The target is a four-helix bundle copper-binding protein from Bacillaceae.

Target sequence: MEHVKGNAMELCFEAARFCEKTYAESLDTQNTKLIRYLRDCADLCYTCGKFCARDSEFMGALAKACADVCIKCADLCESVGTDIAKQCAEACRRCAEACRQAS

Starting nanobody, numbered sequentially along the chain: EVQLLESGGGEVQPGGSLRLSCAASGFTISDYYMSWYRQAPGKQREWVSTINNDGNTYYAESVKGRFTISRDNAKNTLYLQMSSLRAEDTAVYYCAAYDPRDPSGGSFDYWGQGTLVTVKP

The predicted pose of the binder on its target:
């Protein structure tokens, strides 16, 4: 089922979960740039998922911001190179793609 | 006035080796996450390797075991030693940097101009 596999709501919540996991891994590092991006990305992804679930009229505008932040977050996570950060990068890129289609 | 200047690119046969250099000025590379990226014609930019401010190194799966990232803090220079080169390694290679302690700005603060690596078929 193509629409089930491409569900923007589910991809946003998955990205948010990986942002939280990467955040927990990063707390003992001095990479506060990544840490701040992870907070913002998680918050946007949770909110984007909620707007998807209730067909908010503001979904299009939020999706644009969410996609942009997810790509930047994914770039930083990828450059960190840990297993959790790489998974976060993948989840954020999938979320960003779904958000571009929804905006 | 930050500058990142890559050098060391060139033509090489498959299986060959090259060492890329990235001379940095305007900041201290040991305080930064320093990365190599590459971009083949018509393709998206691809992360290759990172050395973080603690000196830990990380690699994309496609280059693990063949490439080694390092730095010389006295020369403020980042290196990428490339071995066992393949045709698919042909790309323009860029160095990039961000200050992990600075939450402002974009994901990477600085990018070099790039150096071309061509691996002959």
């Amino acid at each position: 089922m193509e629409h089930v596999k491409g569900n923007a709501m589910e991809l946003c919540f998955e990205a948010a979960r990986f942002c939280e996991k990467t955040y927990a891994e990063s707390l003992d590092t001095q990479n506060t740039k990544l840490i701040r991006y992870l907070r913002d990305c998680a918050d946007l992804c949770y909110t984007c998922g909620k707007f998807c679930a209730r067909d908010s009229e503001f979904m299009g505008a939020l999706a644009k911001a969410c996609a942009d932040v997810c790509i930047k977050c994914a770039d930083l996570c990828e450059s960190v190179g840990t297993d959790i950060a790489k998974q976060c990068a993948e989840a954020c890129r999938r979320c960003a793609e779904a958000c571009r289609q929804a905006s | 006035e930050v500058q990142l200047l890559e050098s060391g690119g060139g033509e090489v046969q498959p299986g060959g080796s090259l060492r890329l250099s990235c001379a940095a000025s305007g900041f201290t590379i040991s305080d930064y996450y320093m990365s190599w990226y590459r971009q083949a014609p018509g393709k998206q930019r691809e992360w290759v390797s990172t050395i973080n401010n603690d000196g830990n190194t990380y690699y994309a799966e496609s280059v693990k075991g063949r490439f080694t990232i390092s730095r010389d803090n006295a020369k403020n220079t980042l290196y990428l030693q490339m071995s066992s080169l393949r045709a698919e390694d042909t790309a323009v290679y860029y160095c990039a940097a961000y200050d992990p302690r600075d939450p402002s700005g974009g994901s990477f603060d600085y990018w070099g101009q790039g150096t071309l690596v061509t691996v002959k078929p």

All structures and effects here come from comparing computed predictions, and none is measured.

## Round 1: G106P

With G106P, predicted binding is essentially unaffected. This position in the binder's CDR3 loop hydrogen-bonds to target Lys33 through its backbone, and proline preserves that bond. Minor packing gains elsewhere bring no clear benefit, so the starting design remains the parent sequence, the best so far.

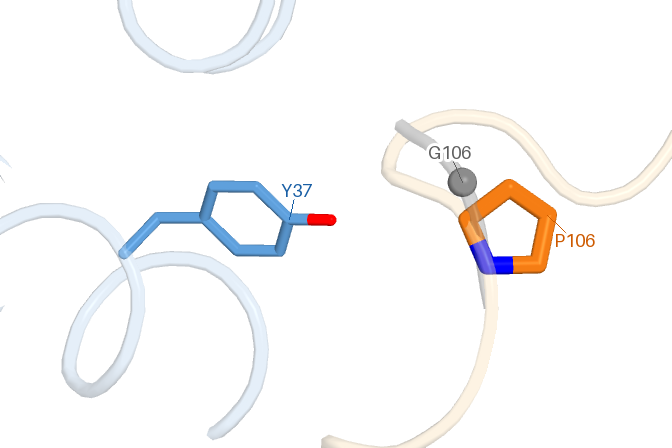
G106P beside target Tyr37, with the old side chain gray, the new one orange and the target blue. Dashes in these pictures mark polar contacts in a single prediction; the text goes by what most predictions agree on, which may be fewer bonds.

## Round 2: R101N, G106P and F108L

Provided R101N, G106P and F108L are present together, the binder's hold is predicted to tighten. Asn101 gives up a backbone hydrogen bond to target Thr32, and Leu108 only grazes target Ser79, where phenylalanine packed. Pro106 keeps its bond, however, and binder Ser107 gains hydrogen bonds to target Lys33 and the Lys72 backbone. A better-seated loop may outweigh the losses, though no single swap can be credited. All three enter the parent sequence.

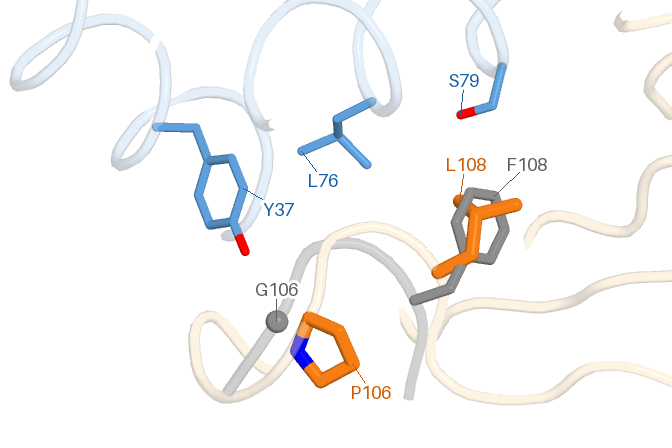
G106P and F108L with target Tyr37, Leu76 and Ser79.

## Round 3: Y58Q

Y58Q leaves the modelled hold looser than that of the parent sequence. The CDR2 tyrosine lies against target loop residues Gly81 and Thr82, whereas glutamine reaches only Gly81. Contacts shift both ways elsewhere, with binder Thr50 losing its bond to the target's Ser79 backbone. The broad ring probably steadies this edge of the interface, and it stays.

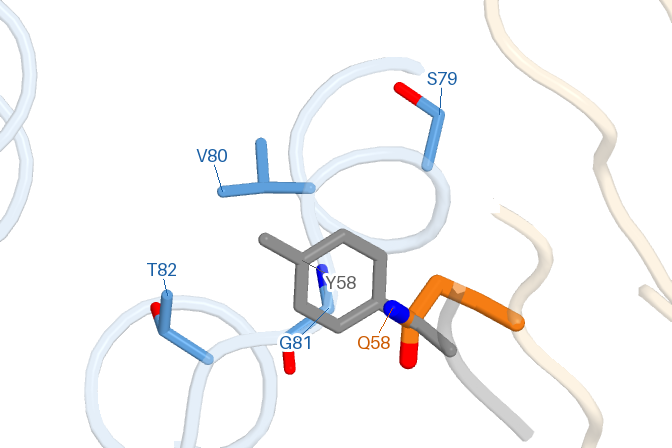
Y58Q with target Ser79, Val80, Gly81 and Thr82.

## Round 4: Y98R and D102A

With Y98R and D102A, predicted binding suffers greatly. In the parent's CDR3, Tyr98 hydrogen-bonds to target Asn31 and rests on Leu76, while Asp102 brushes target Lys33. The variant has no reliable bound structure. Added positive charge near that lysine may be responsible, and both swaps are dropped.

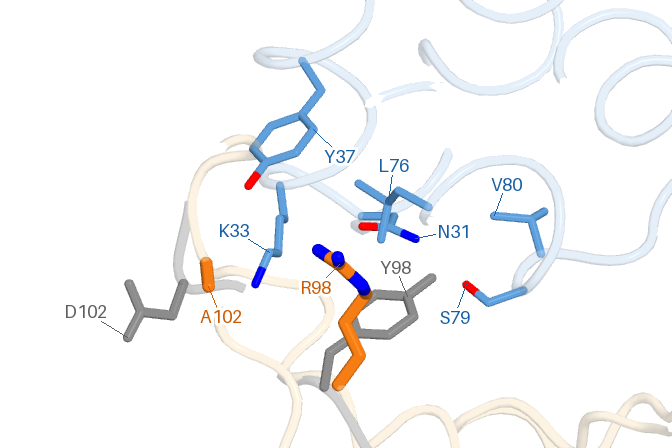
Y98R and D102A laid onto the parent's pose, near target Asn31, Lys33 and Leu76.

## Round 5: D102A and P106S

Once D102A and P106S are present, the hold is expected to loosen sharply. The binder loses an acid near target Lys33 and the proline whose backbone bonds to it, and cannot be placed with confidence. Lost charge attraction or a more flexible loop could explain this. Neither swap is kept.

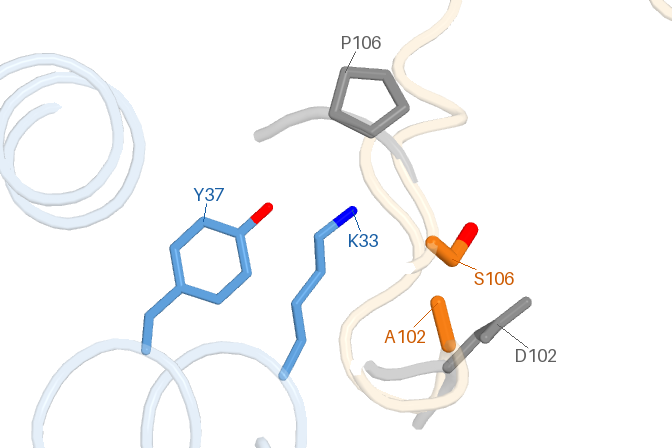
P106S and D102A laid onto the parent's pose, with target Lys33 and Tyr37.

## Round 6: S107Y

S107Y leaves the predicted hold far looser. Binder Ser107 sits against target Leu76 and hydrogen-bonds to Lys33 and the Lys72 backbone. Tyrosine yields no dependable complex, plausibly because its ring is too large for this spot against the helices. Serine stays.

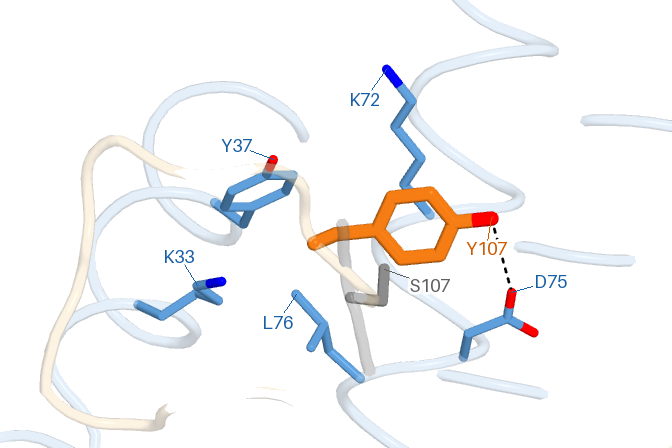
S107Y with target Lys33, Tyr37, Lys72, Asp75 and Leu76.

## Round 7: Y33L

In the case of Y33L, computed binding suffers severely. The binder's Tyr33, in CDR1, lies against target Asn31 and Val80, and with leucine the binding arrangement becomes uncertain. A branched aliphatic group apparently cannot replace the flat, longer side chain, so tyrosine is retained.

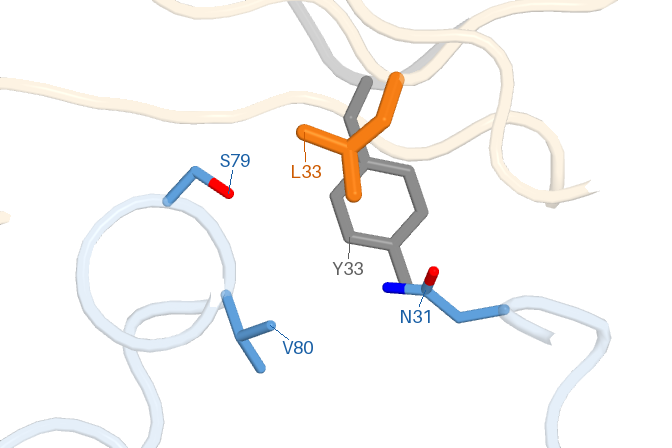
Y33L with target Asn31, Ser79 and Val80.

## Round 8: N101R and S107T

With N101R and S107T in place, the binder's grip is predicted to stay about the same. Arg101 recovers the backbone bond to target Thr32. Thr107 keeps the bond to target Lys33 and packs against Tyr37 and Lys72, but forfeits serine's Lys72 hydrogen bond and Leu76 contact. Gains and losses seem to cancel, and the parent sequence stands.

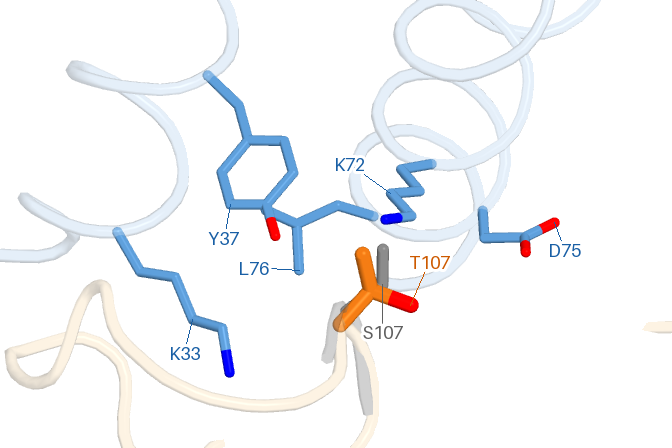
S107T with target Lys33, Tyr37, Lys72, Asp75 and Leu76.

## Round 9: S107P

S107P leaves the modelled hold tighter than the parent's. Proline gives up serine's hydrogen bond to target Lys72 but keeps the backbone bond to Lys33, and its ring nestles against Lys72, Asp75 and Leu76. Binder Tyr59 also regains a backbone bond to target Lys86, lost in round 2. The compact ring probably fits the helix surface while restraining the loop. It is carried forward.

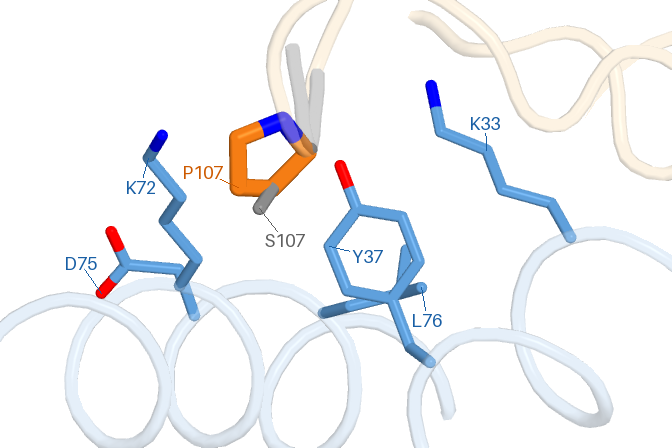
S107P with target Lys33, Tyr37, Lys72, Asp75 and Leu76.

## Round 10: S104Y

As for S104Y, predicted binding hardly changes. Binder Ser104 makes a backbone hydrogen bond to target Lys33, which the tyrosine merely skims. The bond appears dispensable, and the ring finds nothing to lie against. The swap is not adopted.

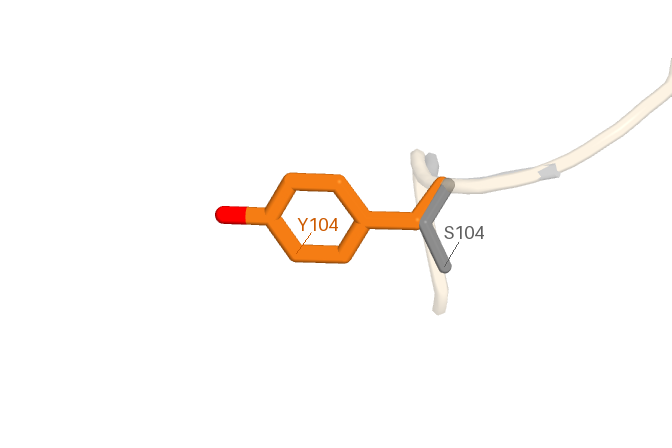
S104Y, with no target residue near enough to be drawn.

## Round 11: Y33H and Y59W

When Y33H and Y59W are present, the hold is expected to loosen greatly. The parent uses Tyr33 to cover target Asn31 and Val80, and the backbone of Tyr59, in CDR2, to bond to target Lys86. No trustworthy complex emerges for the variant. Round 7 casts suspicion on the loss of Tyr33, but tryptophan may contribute, and both swaps are discarded.

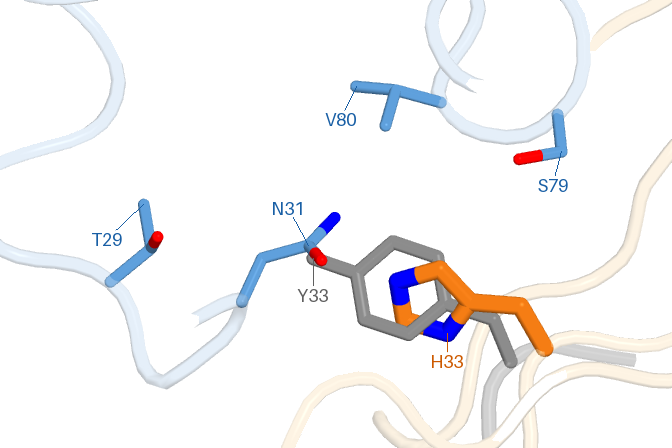
Y33H with target Thr29, Asn31, Ser79 and Val80.

## Round 12: G105S

G105S leaves the computed hold much looser. The binder's Gly105 backbone bonds to target Tyr37, whereas serine bonds to Lys33 instead. Binder Ser104 loses its own bond to that lysine, and Pro107 slips off target Asp75. A side chain here seems to distort the loop, so glycine stays.

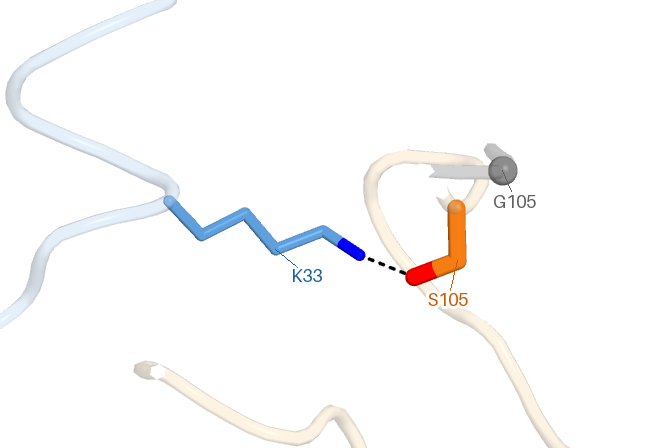
G105S beside target Lys33.

## Round 13: Y98S and P103E

With Y98S and P103E, predicted binding improves. Ser98 trades tyrosine's contacts with target Asn31, Lys33 and Leu76 for a hydrogen bond to Lys33. Where binder Pro103 only leaned on target Arg36, glutamate adds a salt bridge to it and a hydrogen bond to Thr32. The backbone bond to target Lys33 passes from binder Ser104 to Asp99, and binder Leu108 settles onto target Ser79.

Polar partners plausibly suit this basic patch, although the two effects cannot be separated. Both swaps join the parent sequence.

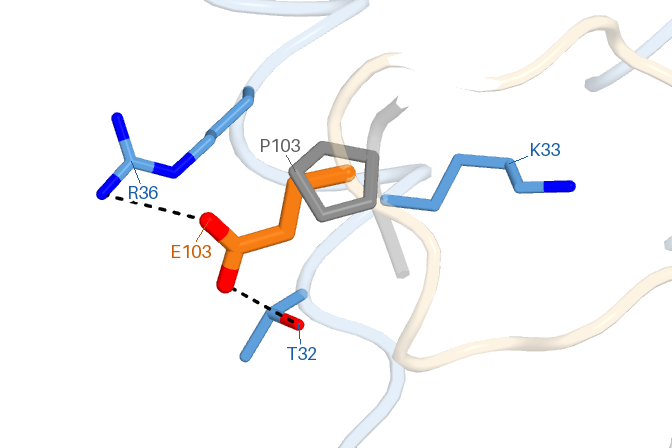
P103E with target Thr32, Lys33 and Arg36.

## Round 14: Y58L and L108V

Provided Y58L and L108V are present, the hold is predicted to loosen drastically. Leu58 still meets target Gly81 and Thr82, but the shorter Val108 loses steady contact with target Ser79, and binder Tyr59 loses its bond to target Lys86. Either the missing ring or the reduced reach could matter. Neither swap is kept.

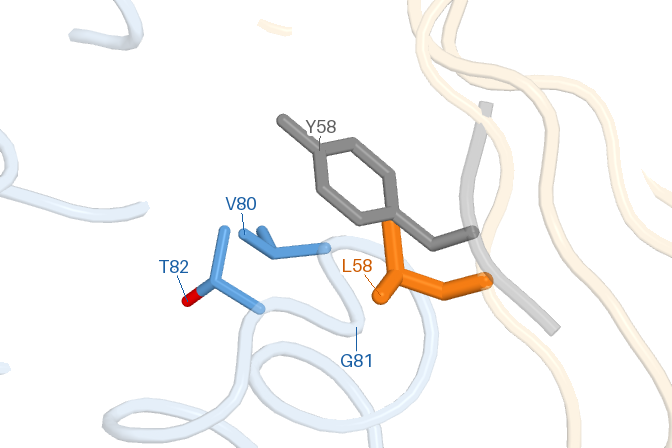
Y58L with target Val80, Gly81 and Thr82.

## Round 15: S35R, N101P and P107A

S35R, N101P and P107A leave the predicted hold far looser, with no credible bound arrangement. In the parent, Ser35 of CDR1 just reaches target Ser79, Asn101 brushes target Gln30 and Thr32, and Pro107 fits against target Tyr37, Lys72, Asp75 and Leu76. Crowding by arginine, backbone strain from proline and lost packing with alanine are all possible causes. The parent sequence stands.

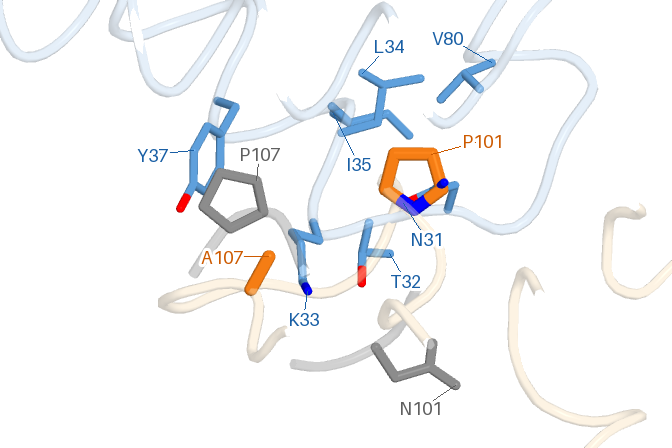
P107A and N101P laid onto the parent's pose, near target Asn31, Thr32, Lys33 and Tyr37.

## Round 16: G105S

With G105S, now in the parent carrying Ser98 and Glu103, modelled binding suffers. Serine keeps glycine's backbone bond to target Tyr37 and adds a hydrogen bond to Lys33, so the contacts do not explain the decline. In both parents the loop may need a backbone shape that glycine adopts more easily. Glycine remains.

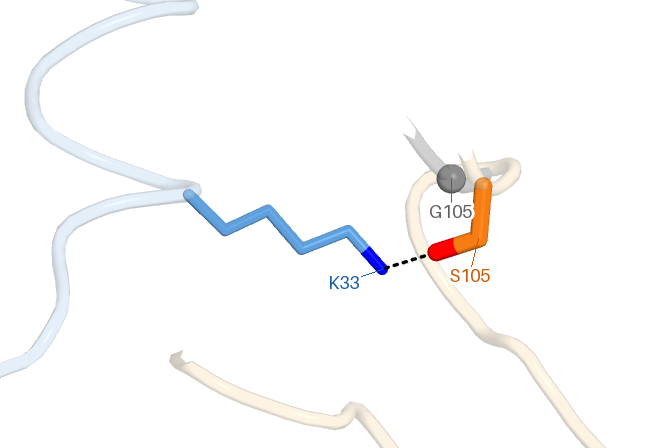
G105S beside target Lys33.

## Round 17: Y59R and P100L

Once Y59R and P100L are present, the hold is expected to loosen greatly. Arg59 keeps the backbone bond to target Lys86, though it brings a like charge. Leu100 retains proline's contacts with target Asn31 and Lys33 but loses the backbone bonds to Thr32, and binder Ser98 releases target Lys33. Disturbed backbone pairing is a plausible cause, but neither swap is tested alone. Both are dropped.

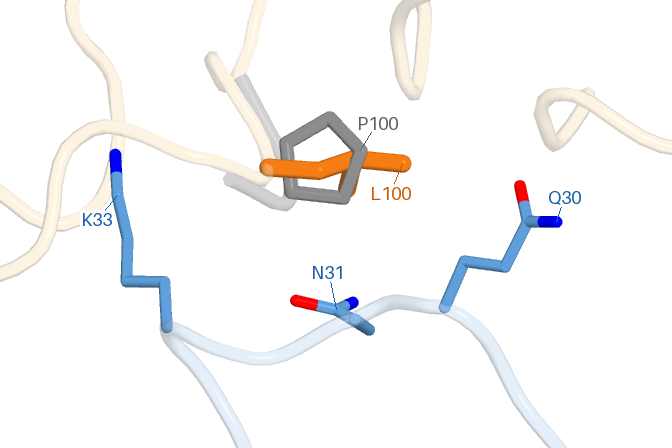
P100L with target Gln30, Asn31 and Lys33.

## What the target wants

The best design is that of round 13, which carries Y98S, R101N, P103E, G106P, S107P and F108L. It is predicted to bind far better than the starting nanobody, with a confidently modelled interface.

Final sequence: EVQLLESGGGEVQPGGSLRLSCAASGFTISDYYMSWYRQAPGKQREWVSTINNDGNTYYAESVKGRFTISRDNAKNTLYLQMSSLRAEDTAVYYCAASDPNDESGPPLDYWGQGTLVTVKP

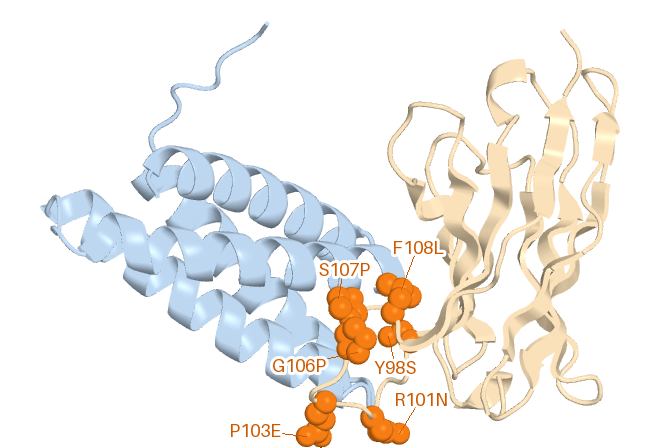
The final complex, with the target pale blue, the binder pale orange and side chains that differ from the start as orange spheres.

The predictions favor a CDR3 that surrounds target Lys33 with polar partners: binder Ser98, a salt bridge from Asp109, and the backbones of Asp99, Pro100 and Pro106. Binder Glu103, favored together with Ser98, supplies an acid for target Arg36. Loop shape appears to matter too, with glycine preferred at binder position 105 and a compact proline at 107, against target Tyr37, Lys72, Asp75 and Leu76.

Around target Ser79 to Thr82, the predictions favor keeping the binder's aromatic Tyr33 and Tyr58, alongside the contacts of Trp47, Thr50 and Leu108. Binder position 104 tolerates tyrosine without gain.

The swaps to avoid on their own evidence are a bulky tyrosine at 107, serine at 105, leucine at 33 and glutamine at 58. Removing binder Asp102 or Pro100, shortening Leu108 and placing arginine at 35, 59 or 98 are disfavored in the combinations tried. In these models, an added hydrogen bond counts for less than a loop that fits the target's surface.